Shaping a minibinder to a DAC domain surface

How can one small protein satisfy a surface where oily side chains, opposite charges and exposed backbone lie close together? Nonpolar groups favor burial, while polar groups need partners to replace the water they lose. That is the problem posed by this loop-rich site on a DAC domain-containing protein from Gammaproteobacteria. Every structure and binding change below is a computer prediction, not a measurement.

Target sequence: MTPPERLRNLLLKVRDSLPNEEFCGVGVVVSRDIQLLPIASLCTDASLPAQQDLVEQIAECSLRSRSCHDGFQILSDKWQLIQRNQYFAPFPPADFRELIGSVNVGSRHMAARFGSLIESVVCTGLLSERDGVIVFEGGQPLD

Starting binder, 64 residues: MILKIGDFEVEYAIEKDYDDPESYMTRFNFYKDKKLQTFFLIPGALSDEQAEELAKQIIDRYLA

A model of the two together, with the target as the first chain:
Amino acid sequence: MTPPERLRNLLLKVRDSLPNEEFCGVGVVVSRDIQLLPIASLCTDASLPAQQDLVEQIAECSLRSRSCHDGFQILSDKWQLIQRNQYFAPFPPADFRELIGSVNVGSRHMAARFGSLIESVVCTGLLSERDGVIVFEGGQPLD
Amino acid sequence: MILKIGDFEVEYAIEKDYDDPESYMTRFNFYKDKKLQTFFLIPGALSDEQAEELAKQIIDRYLA
Repeated sequence: MTPPERLRNLLLKVRDSLPNEEFCGVGVVVSRDIQLLPIASLCTDASLPAQQDLVEQIAECSLRSRSCHDGFQILSDKWQLIQRNQYFAPFPPADFRELIGSVNVGSRHMAARFGSLIESVVCTGLLSERDGVIVFEGGQPLD
Repeated sequence: MILKIGDFEVEYAIEKDYDDPESYMTRFNFYKDKKLQTFFLIPGALSDEQAEELAKQIIDRYLA
């Protein structure tokens, strides 16, 4: 199973575990080196969830009722949650900058797509109400 | 809101997120010499303190 396929399966399980009333969208980055990522904490309490199961950990970080529920969850290339709820600010490619200033666009969708272009990033993914599960590798969605 | 950081003017605003209509995002527009250089869309409704810190990090990482 390729890393993008594994991430898709992970996000499908997270979707199934989230109560409808708690759903607020999920972003995930899988990275070989967190020190190279353009991230910063959205939350004052960055403690990782106590659950041992990765699906449960990501779901806990994504509950709308929690004060800390936005941003991207950061996984190592060994599929362990290493940082929670980070705002993730990948640099947009030049061909998008002229168009984006004037249109409504999804923040998780664009961050995930552009973030998958970062050298240290294995793949990225999102779970949203509008798009369901989408996973990116090298700037391209998984088929 | 408008921040002035070195040679940059950074405009930011909290908006509804297109991906999830009940969620918010923070849009940043970075200007130099009154010309848009880049933008960023960040999930969440950032405080003014968070927005200023992130804008400084983006400038240092990408634009300086």

The starting design has no reliable modelled placement on the target. It serves as the current lead until another design improves on it.

What does I42M, in a binder strand, do to the starting design? Computed binding goes down, and the change is dropped. Methionine is more flexible than branched isoleucine, but neither design docks convincingly, so the comparison is uncertain and no contact explains it.

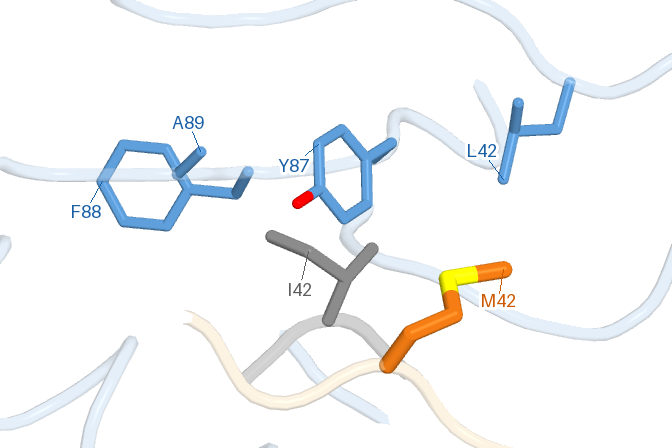
I42M near target Tyr87 and Ala89, with the old side chain gray, the new one orange and target residues blue. Here and below, any dashes link polar atoms that lie close in one sampled model; only those that persist from model to model count as bonds in the text.

What follows from reversing a loop charge with E22R? Computed binding goes up, making this the current lead. A credible pose appears, with Arg22 forming a salt bridge to target Glu129 and hydrogen bonds to the backbone of Asn20 and, through its own backbone, to Arg64. Replacing repulsion from Glu129 with attraction plausibly outweighs the like charge of Arg64.

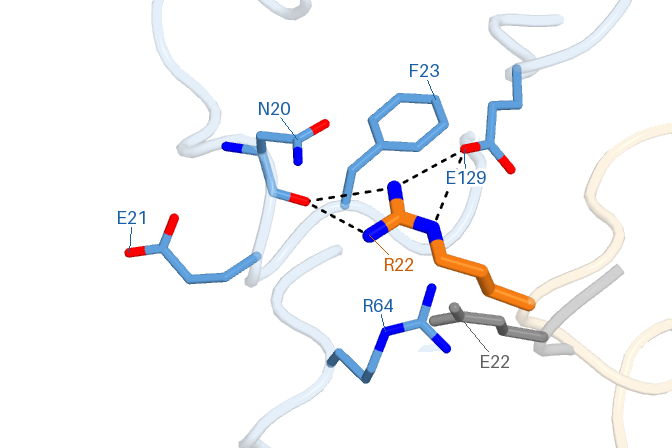
E22R near target Asn20, Arg64 and Glu129.

How does the strand change P43R fare? Computed binding goes down sharply. Pro43 rests against target Gly71, Ser107 and Arg108, whereas the arginine design has no dependable pose. A long positive side chain probably suits neither the space nor the neighboring Arg108.

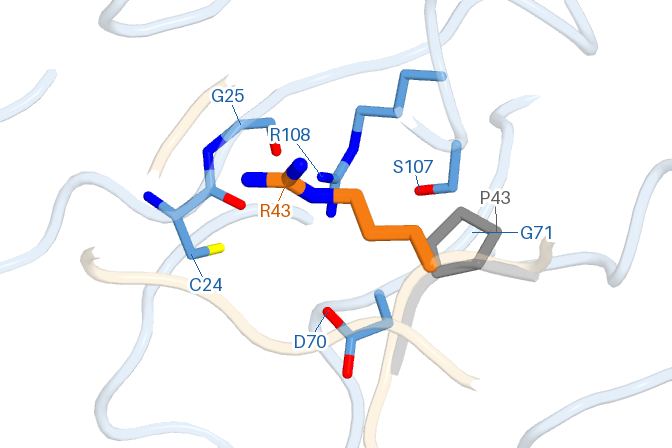
P43R overlaid on the earlier pose, near target Gly71, Ser107 and Arg108.

What happens with D17Y + Y18L + R22E + L41F? Computed binding goes far down, and the pose is lost. In the current lead, loop residue Asp17 pairs with target Arg108, Tyr18 lies along Asn104, Val105 and Arg130, and strand residue Leu41 touches Val105, Ser107 and Met110. Undoing the helpful Arg22 is a likely contributor, but the changes cannot be separated.

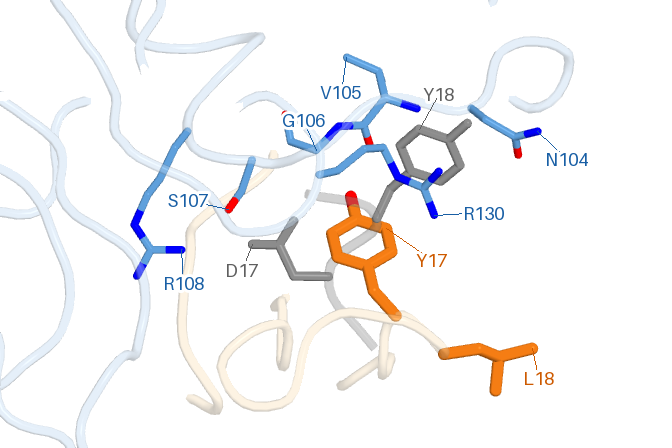
Y18L and D17Y overlaid on the earlier pose, near target Val105, Arg108 and Arg130.

What does lengthening a loop acid with D19E do? Computed binding goes down steeply, leaving no trustworthy pose. Asp19 nestles against target Gly106, hydrogen bonds to the backbone of His109 and pairs backbone to backbone with Arg130. Since the charge is unchanged, this spot seems to demand the shorter reach.

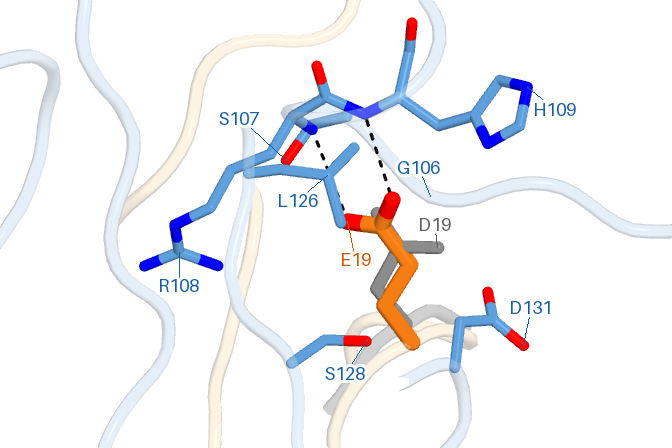
D19E near target Gly106, His109 and Asp131.

How does D19N + L36M + L41H + R61A compare? Computed binding goes down by a wide margin, and the binder no longer settles in place. The changes neutralize Asp19 and alter residues touching target Ile100 (strand Leu36), Met110 (strand Leu41) and Pro38 (helix Arg61). Any of them could be responsible.

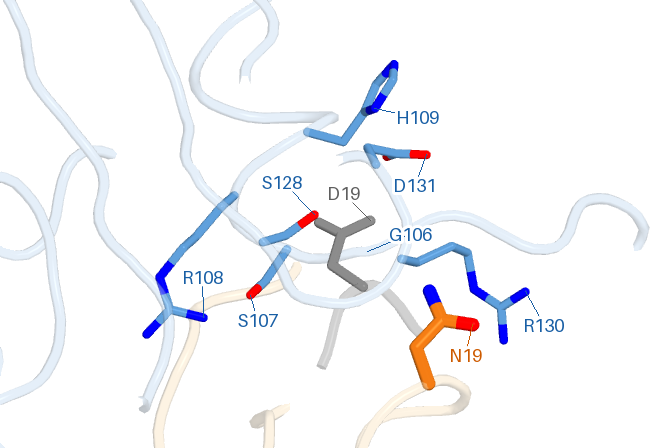
D19N overlaid on the earlier pose, near target Gly106, His109 and Arg130.

What comes of the strand change Q37L? Computed binding holds about steady, so the current lead stays. Gln37 only grazes target Arg97, and leucine finds no lasting partner, so the added nonpolar surface apparently has nothing to cover.

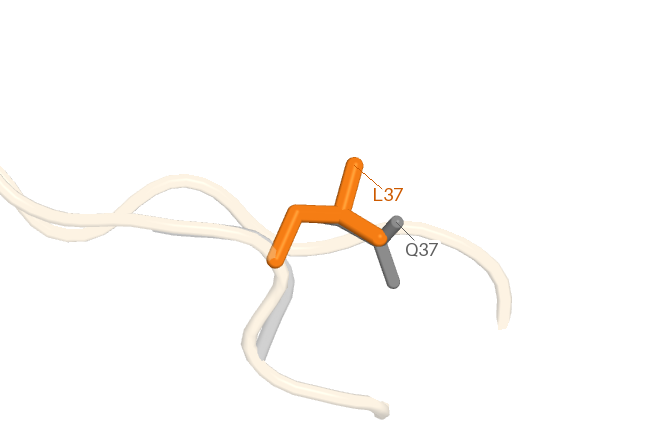
Q37L, with no target residue close enough to be drawn.

And L46W, in a binder loop? Here computed binding goes down heavily. Leu46 leans on target Tyr87, but with tryptophan no convincing pose remains. The double ring may be too bulky for that space.

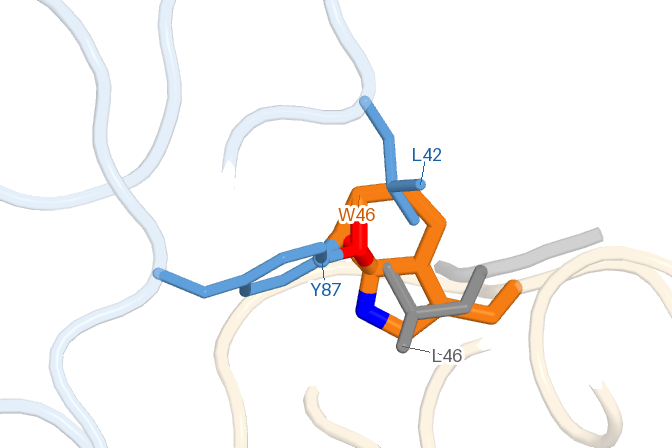
L46W near target Leu42 and Tyr87.

What is the effect of D20E in the loop carrying Asp19? Computed binding goes up, and this becomes the current lead. Asp20 forms a salt bridge with target Arg108 and touches Ser128; glutamate trades these for contact with Phe23 and Cys24. Both hydrogen bond to the backbone of Glu129, close to its negative charge. The longer reach seems worth more than the salt bridge, even though binder Pro43 also loses touch with target Gly71.

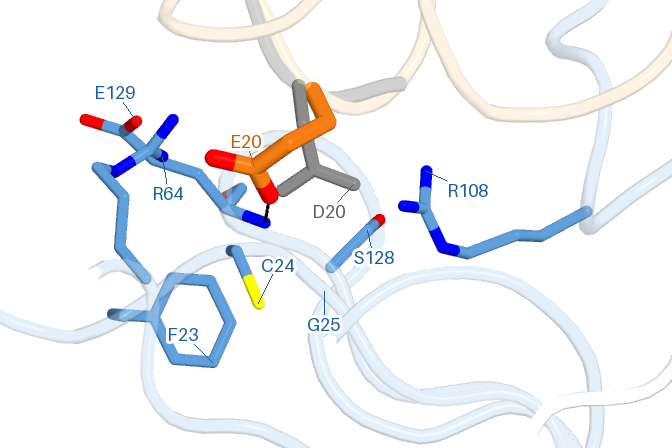
D20E near target Phe23, Cys24, Arg108 and Glu129.

How does the same loop respond to Y18P? Computed binding goes down a long way. Proline still touches target Asn104 and Val105 and adds Gly106, but loses tyrosine's contact and backbone hydrogen bond with Arg130. Binder Asp19 gains a salt bridge to Arg130, while Asp17 loses its own to Arg108 and Glu20 leaves target Phe23. The loop appears to rearrange unfavorably in this setting.

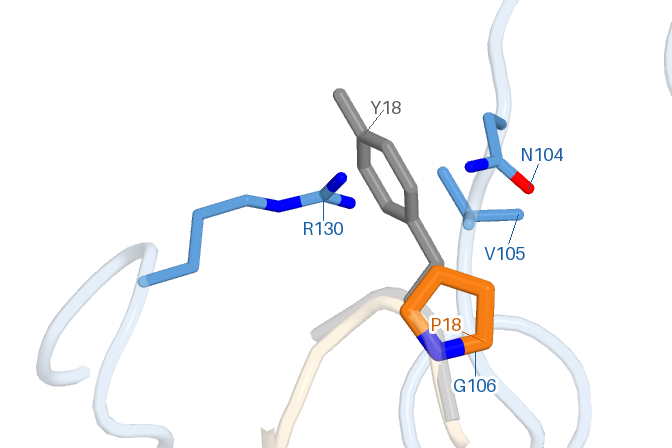
Y18P near target Asn104, Val105, Gly106 and Arg130.

What about M25H, on a binder strand? Computed binding goes down markedly. Both side chains touch target Ser107, so the local contacts explain little. Elsewhere, binder Tyr62 loses its hydrogen bond to the backbone of Phe91, suggesting that the rigid ring shifts the binder.

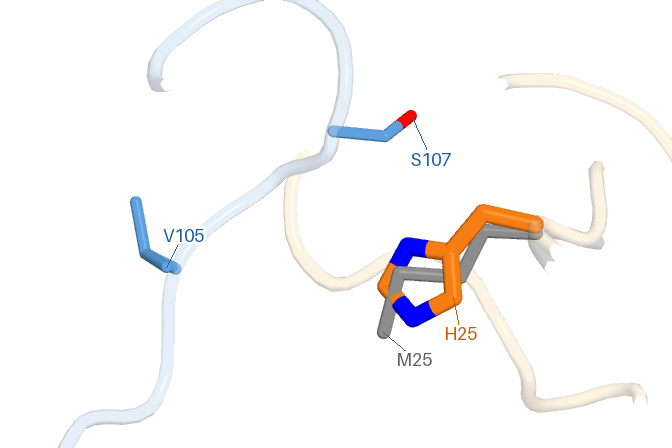
M25H near target Val105 and Ser107.

What results from Y18P + E20Q + I42M + Q57F? Computed binding goes up, and all four changes pass into the current lead. Gln20 keeps the hydrogen bond to the backbone of target Glu129 without the charge repulsion. In the helix, Phe57 covers target Pro38, Ile39 and Ala40, where glutamine made only glancing contact. Met42 adds target Ala89 to its contact with Tyr87. Pro18 again meets Gly106, and binder Asp19 gains a salt bridge to Arg130, although Asp17 loses its hydrogen bonds to Ser107. No single change can take the credit: Y18P and I42M each lowered computed binding alone in earlier designs, so they are either offset or better suited here.

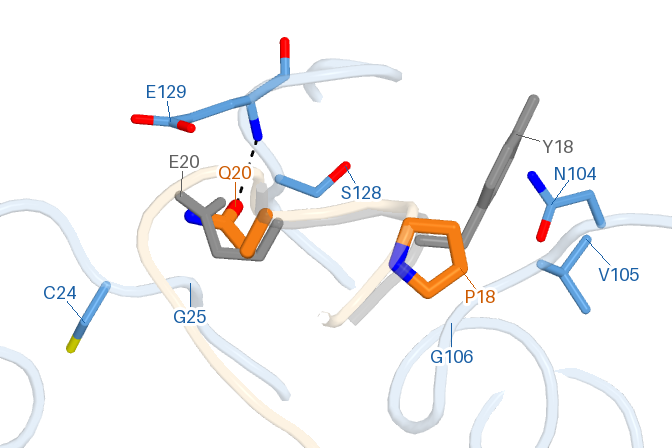
E20Q and Y18P near target Cys24, Val105, Gly106 and Glu129.

Where does the helix change Q50K lead? Computed binding stays roughly level, and the change is not kept. Glutamine brushes target Leu42, while lysine lies against Tyr87. This contact, with no charge partner, seems to add little.

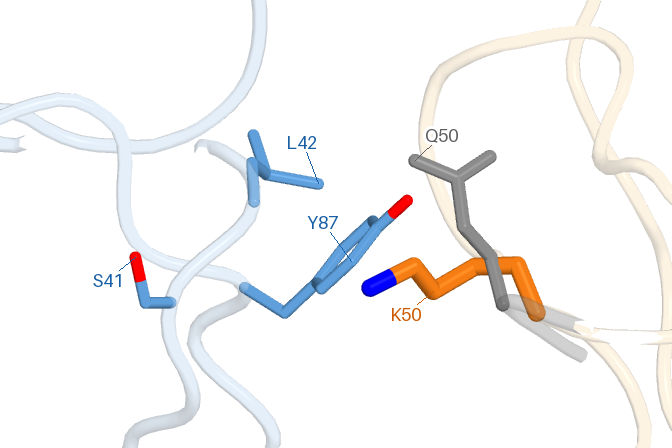
Q50K near target Leu42 and Tyr87.

How does the binder take Q20H + P21N + M42Y + L46F? Computed binding goes down sharply, with no credible pose. Gln20 and Pro21 fit against target Glu129 in the current lead, while Met42 and Leu46 share Tyr87. Crowding by the new rings or loosening of the loop could explain the drop, but neither is isolated.

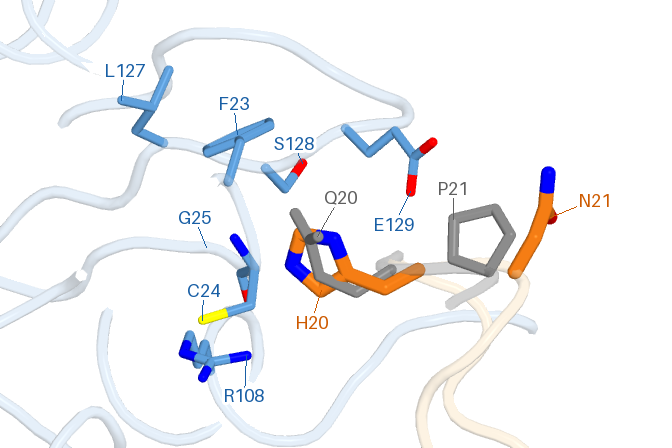
Q20H and P21N near target Cys24, Ser128 and Glu129.

What does adding a hydroxyl with the strand change F39Y do? Computed binding is essentially unchanged, and Phe39 stays. Either ring touches target Phe96, Ile100 and Met110, with tyrosine also reaching Arg97. The ring seems to do the work, as the hydroxyl finds no hydrogen bond to the target.

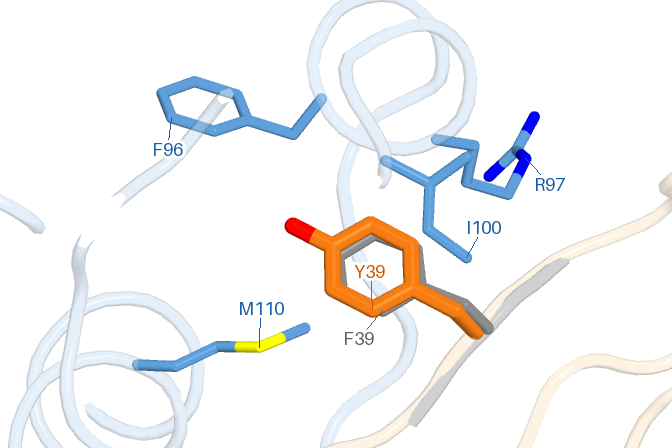
F39Y near target Phe96, Arg97, Ile100 and Met110.

How does an acid fare in P43D? Computed binding hardly moves, so proline remains. Pro43 touches target Asp70. Aspartate adds a salt bridge to Arg108 and hydrogen bonds with Gly71 and Ser107, but sits near the like charge of Asp70, and binder Asp17 loses its bridge to Arg108. The gains and losses appear to cancel.

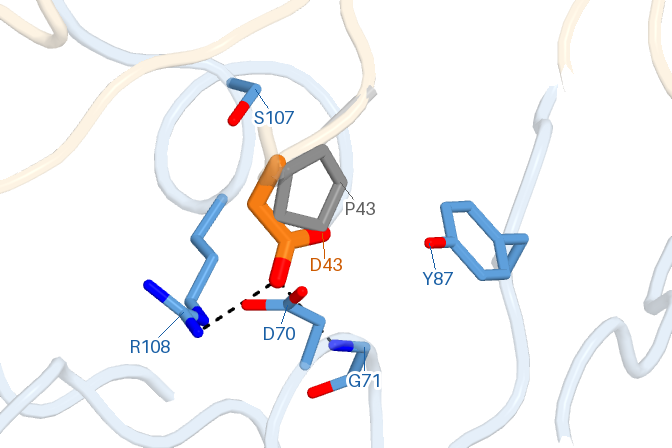
P43D near target Asp70, Gly71, Ser107 and Arg108.

What happens when position 25 takes an amide, with M25Q? Computed binding goes up, and this design becomes the current lead. Glutamine keeps methionine's contacts with target Gly106 and Ser107 and adds a hydrogen bond to the Ser107 backbone. A flexible chain with a polar tip can probably reach a partner that histidine's ring could not.

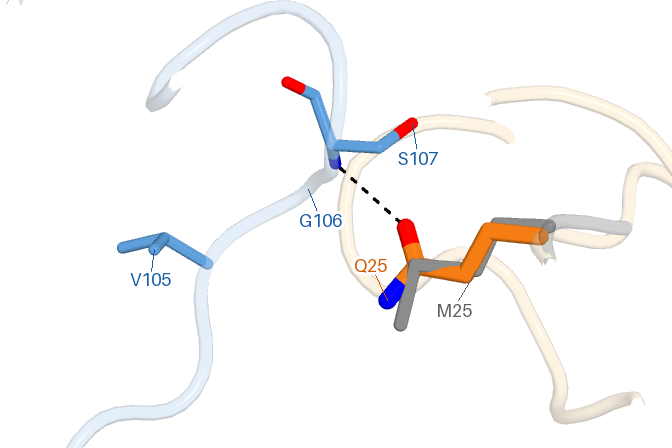
M25Q near target Gly106 and Ser107.

What does F40I do in the strand beside Phe39? Computed binding goes far down. Phe40 spans target Ala89, Phe91 and Pro92, whereas isoleucine reaches only Pro92. Being nonpolar is apparently not enough here without the ring's breadth.

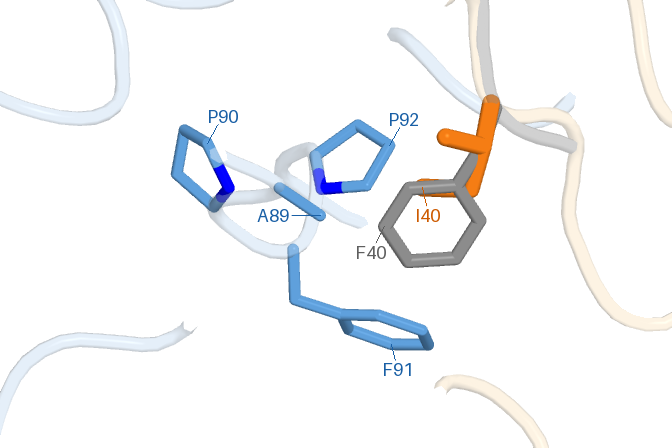
F40I near target Ala89, Phe91 and Pro92.

And L41A + E53V + L54F + R61E? Computed binding goes down steeply, and the pose gives way. Leu41 covers target Ser107 and Met110. Along the helix, Glu53 and Leu54 meet target Leu42, Leu54 also meets Tyr87, and Arg61 hydrogen bonds to the backbone of target Leu36. Both strand and helix are disturbed, so the blame cannot be assigned.

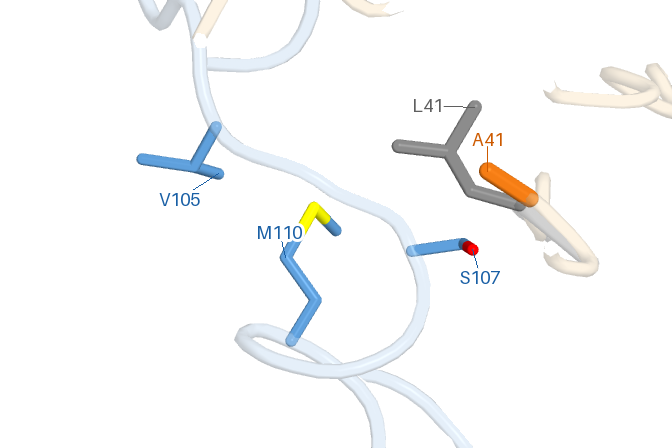
L41A overlaid on the earlier pose, near target Val105, Ser107 and Met110.

The best design overall is the one completed by M25Q, which differs from the start by Y18P + D20Q + E22R + M25Q + I42M + Q57F. Its computed binding is far above the start's, and its interface is predicted with confidence.

Final binder: MILKIGDFEVEYAIEKDPDQPRSYQTRFNFYKDKKLQTFFLMPGALSDEQAEELAKFIIDRYLA

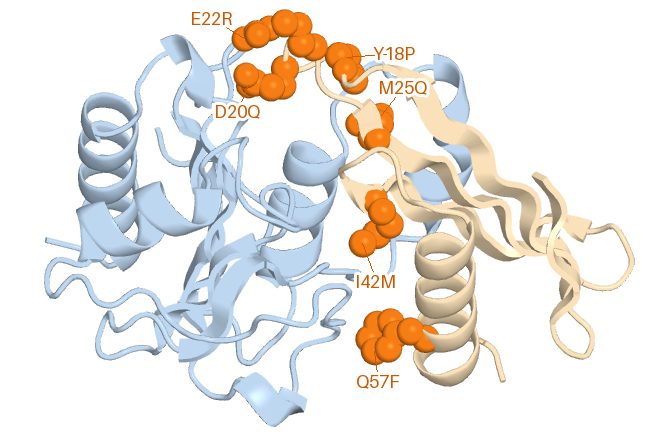
The final complex, with the target pale blue, the binder pale orange and side chains that differ from the start as orange spheres.

The predictions favor a binder with a closely fitted polar loop. Asp17 pairs with target Arg108, and a short acid at position 19 sits between Gly106 and Arg130. Position 20 suits a longer side chain, glutamate or glutamine, that bonds to the Glu129 backbone. Arginine is favored over glutamate at 22, although its early salt bridge to Glu129 is absent from the final model. On the nearby strand, position 25 wants a flexible amide for the Ser107 backbone.

They also favor a nonpolar strand and helix. Aromatic rings at binder positions 39 and 40 cover target Phe96 and Met110, and Ala89, Phe91 and Pro92, respectively. Binder Leu41 meets Met110, while Met42, Leu46 and Leu54 gather around Tyr87, and Phe57 lies over Pro38, Ile39 and Ala40, though several of these were changed only in groups.

The predictions count against glutamate at binder position 19, histidine at 25, isoleucine at 40, arginine at 43 and tryptophan at 46, and against proline at 18 without its accompanying changes. An extra contact, even a salt bridge, is expected to help little when it takes another residue's partner.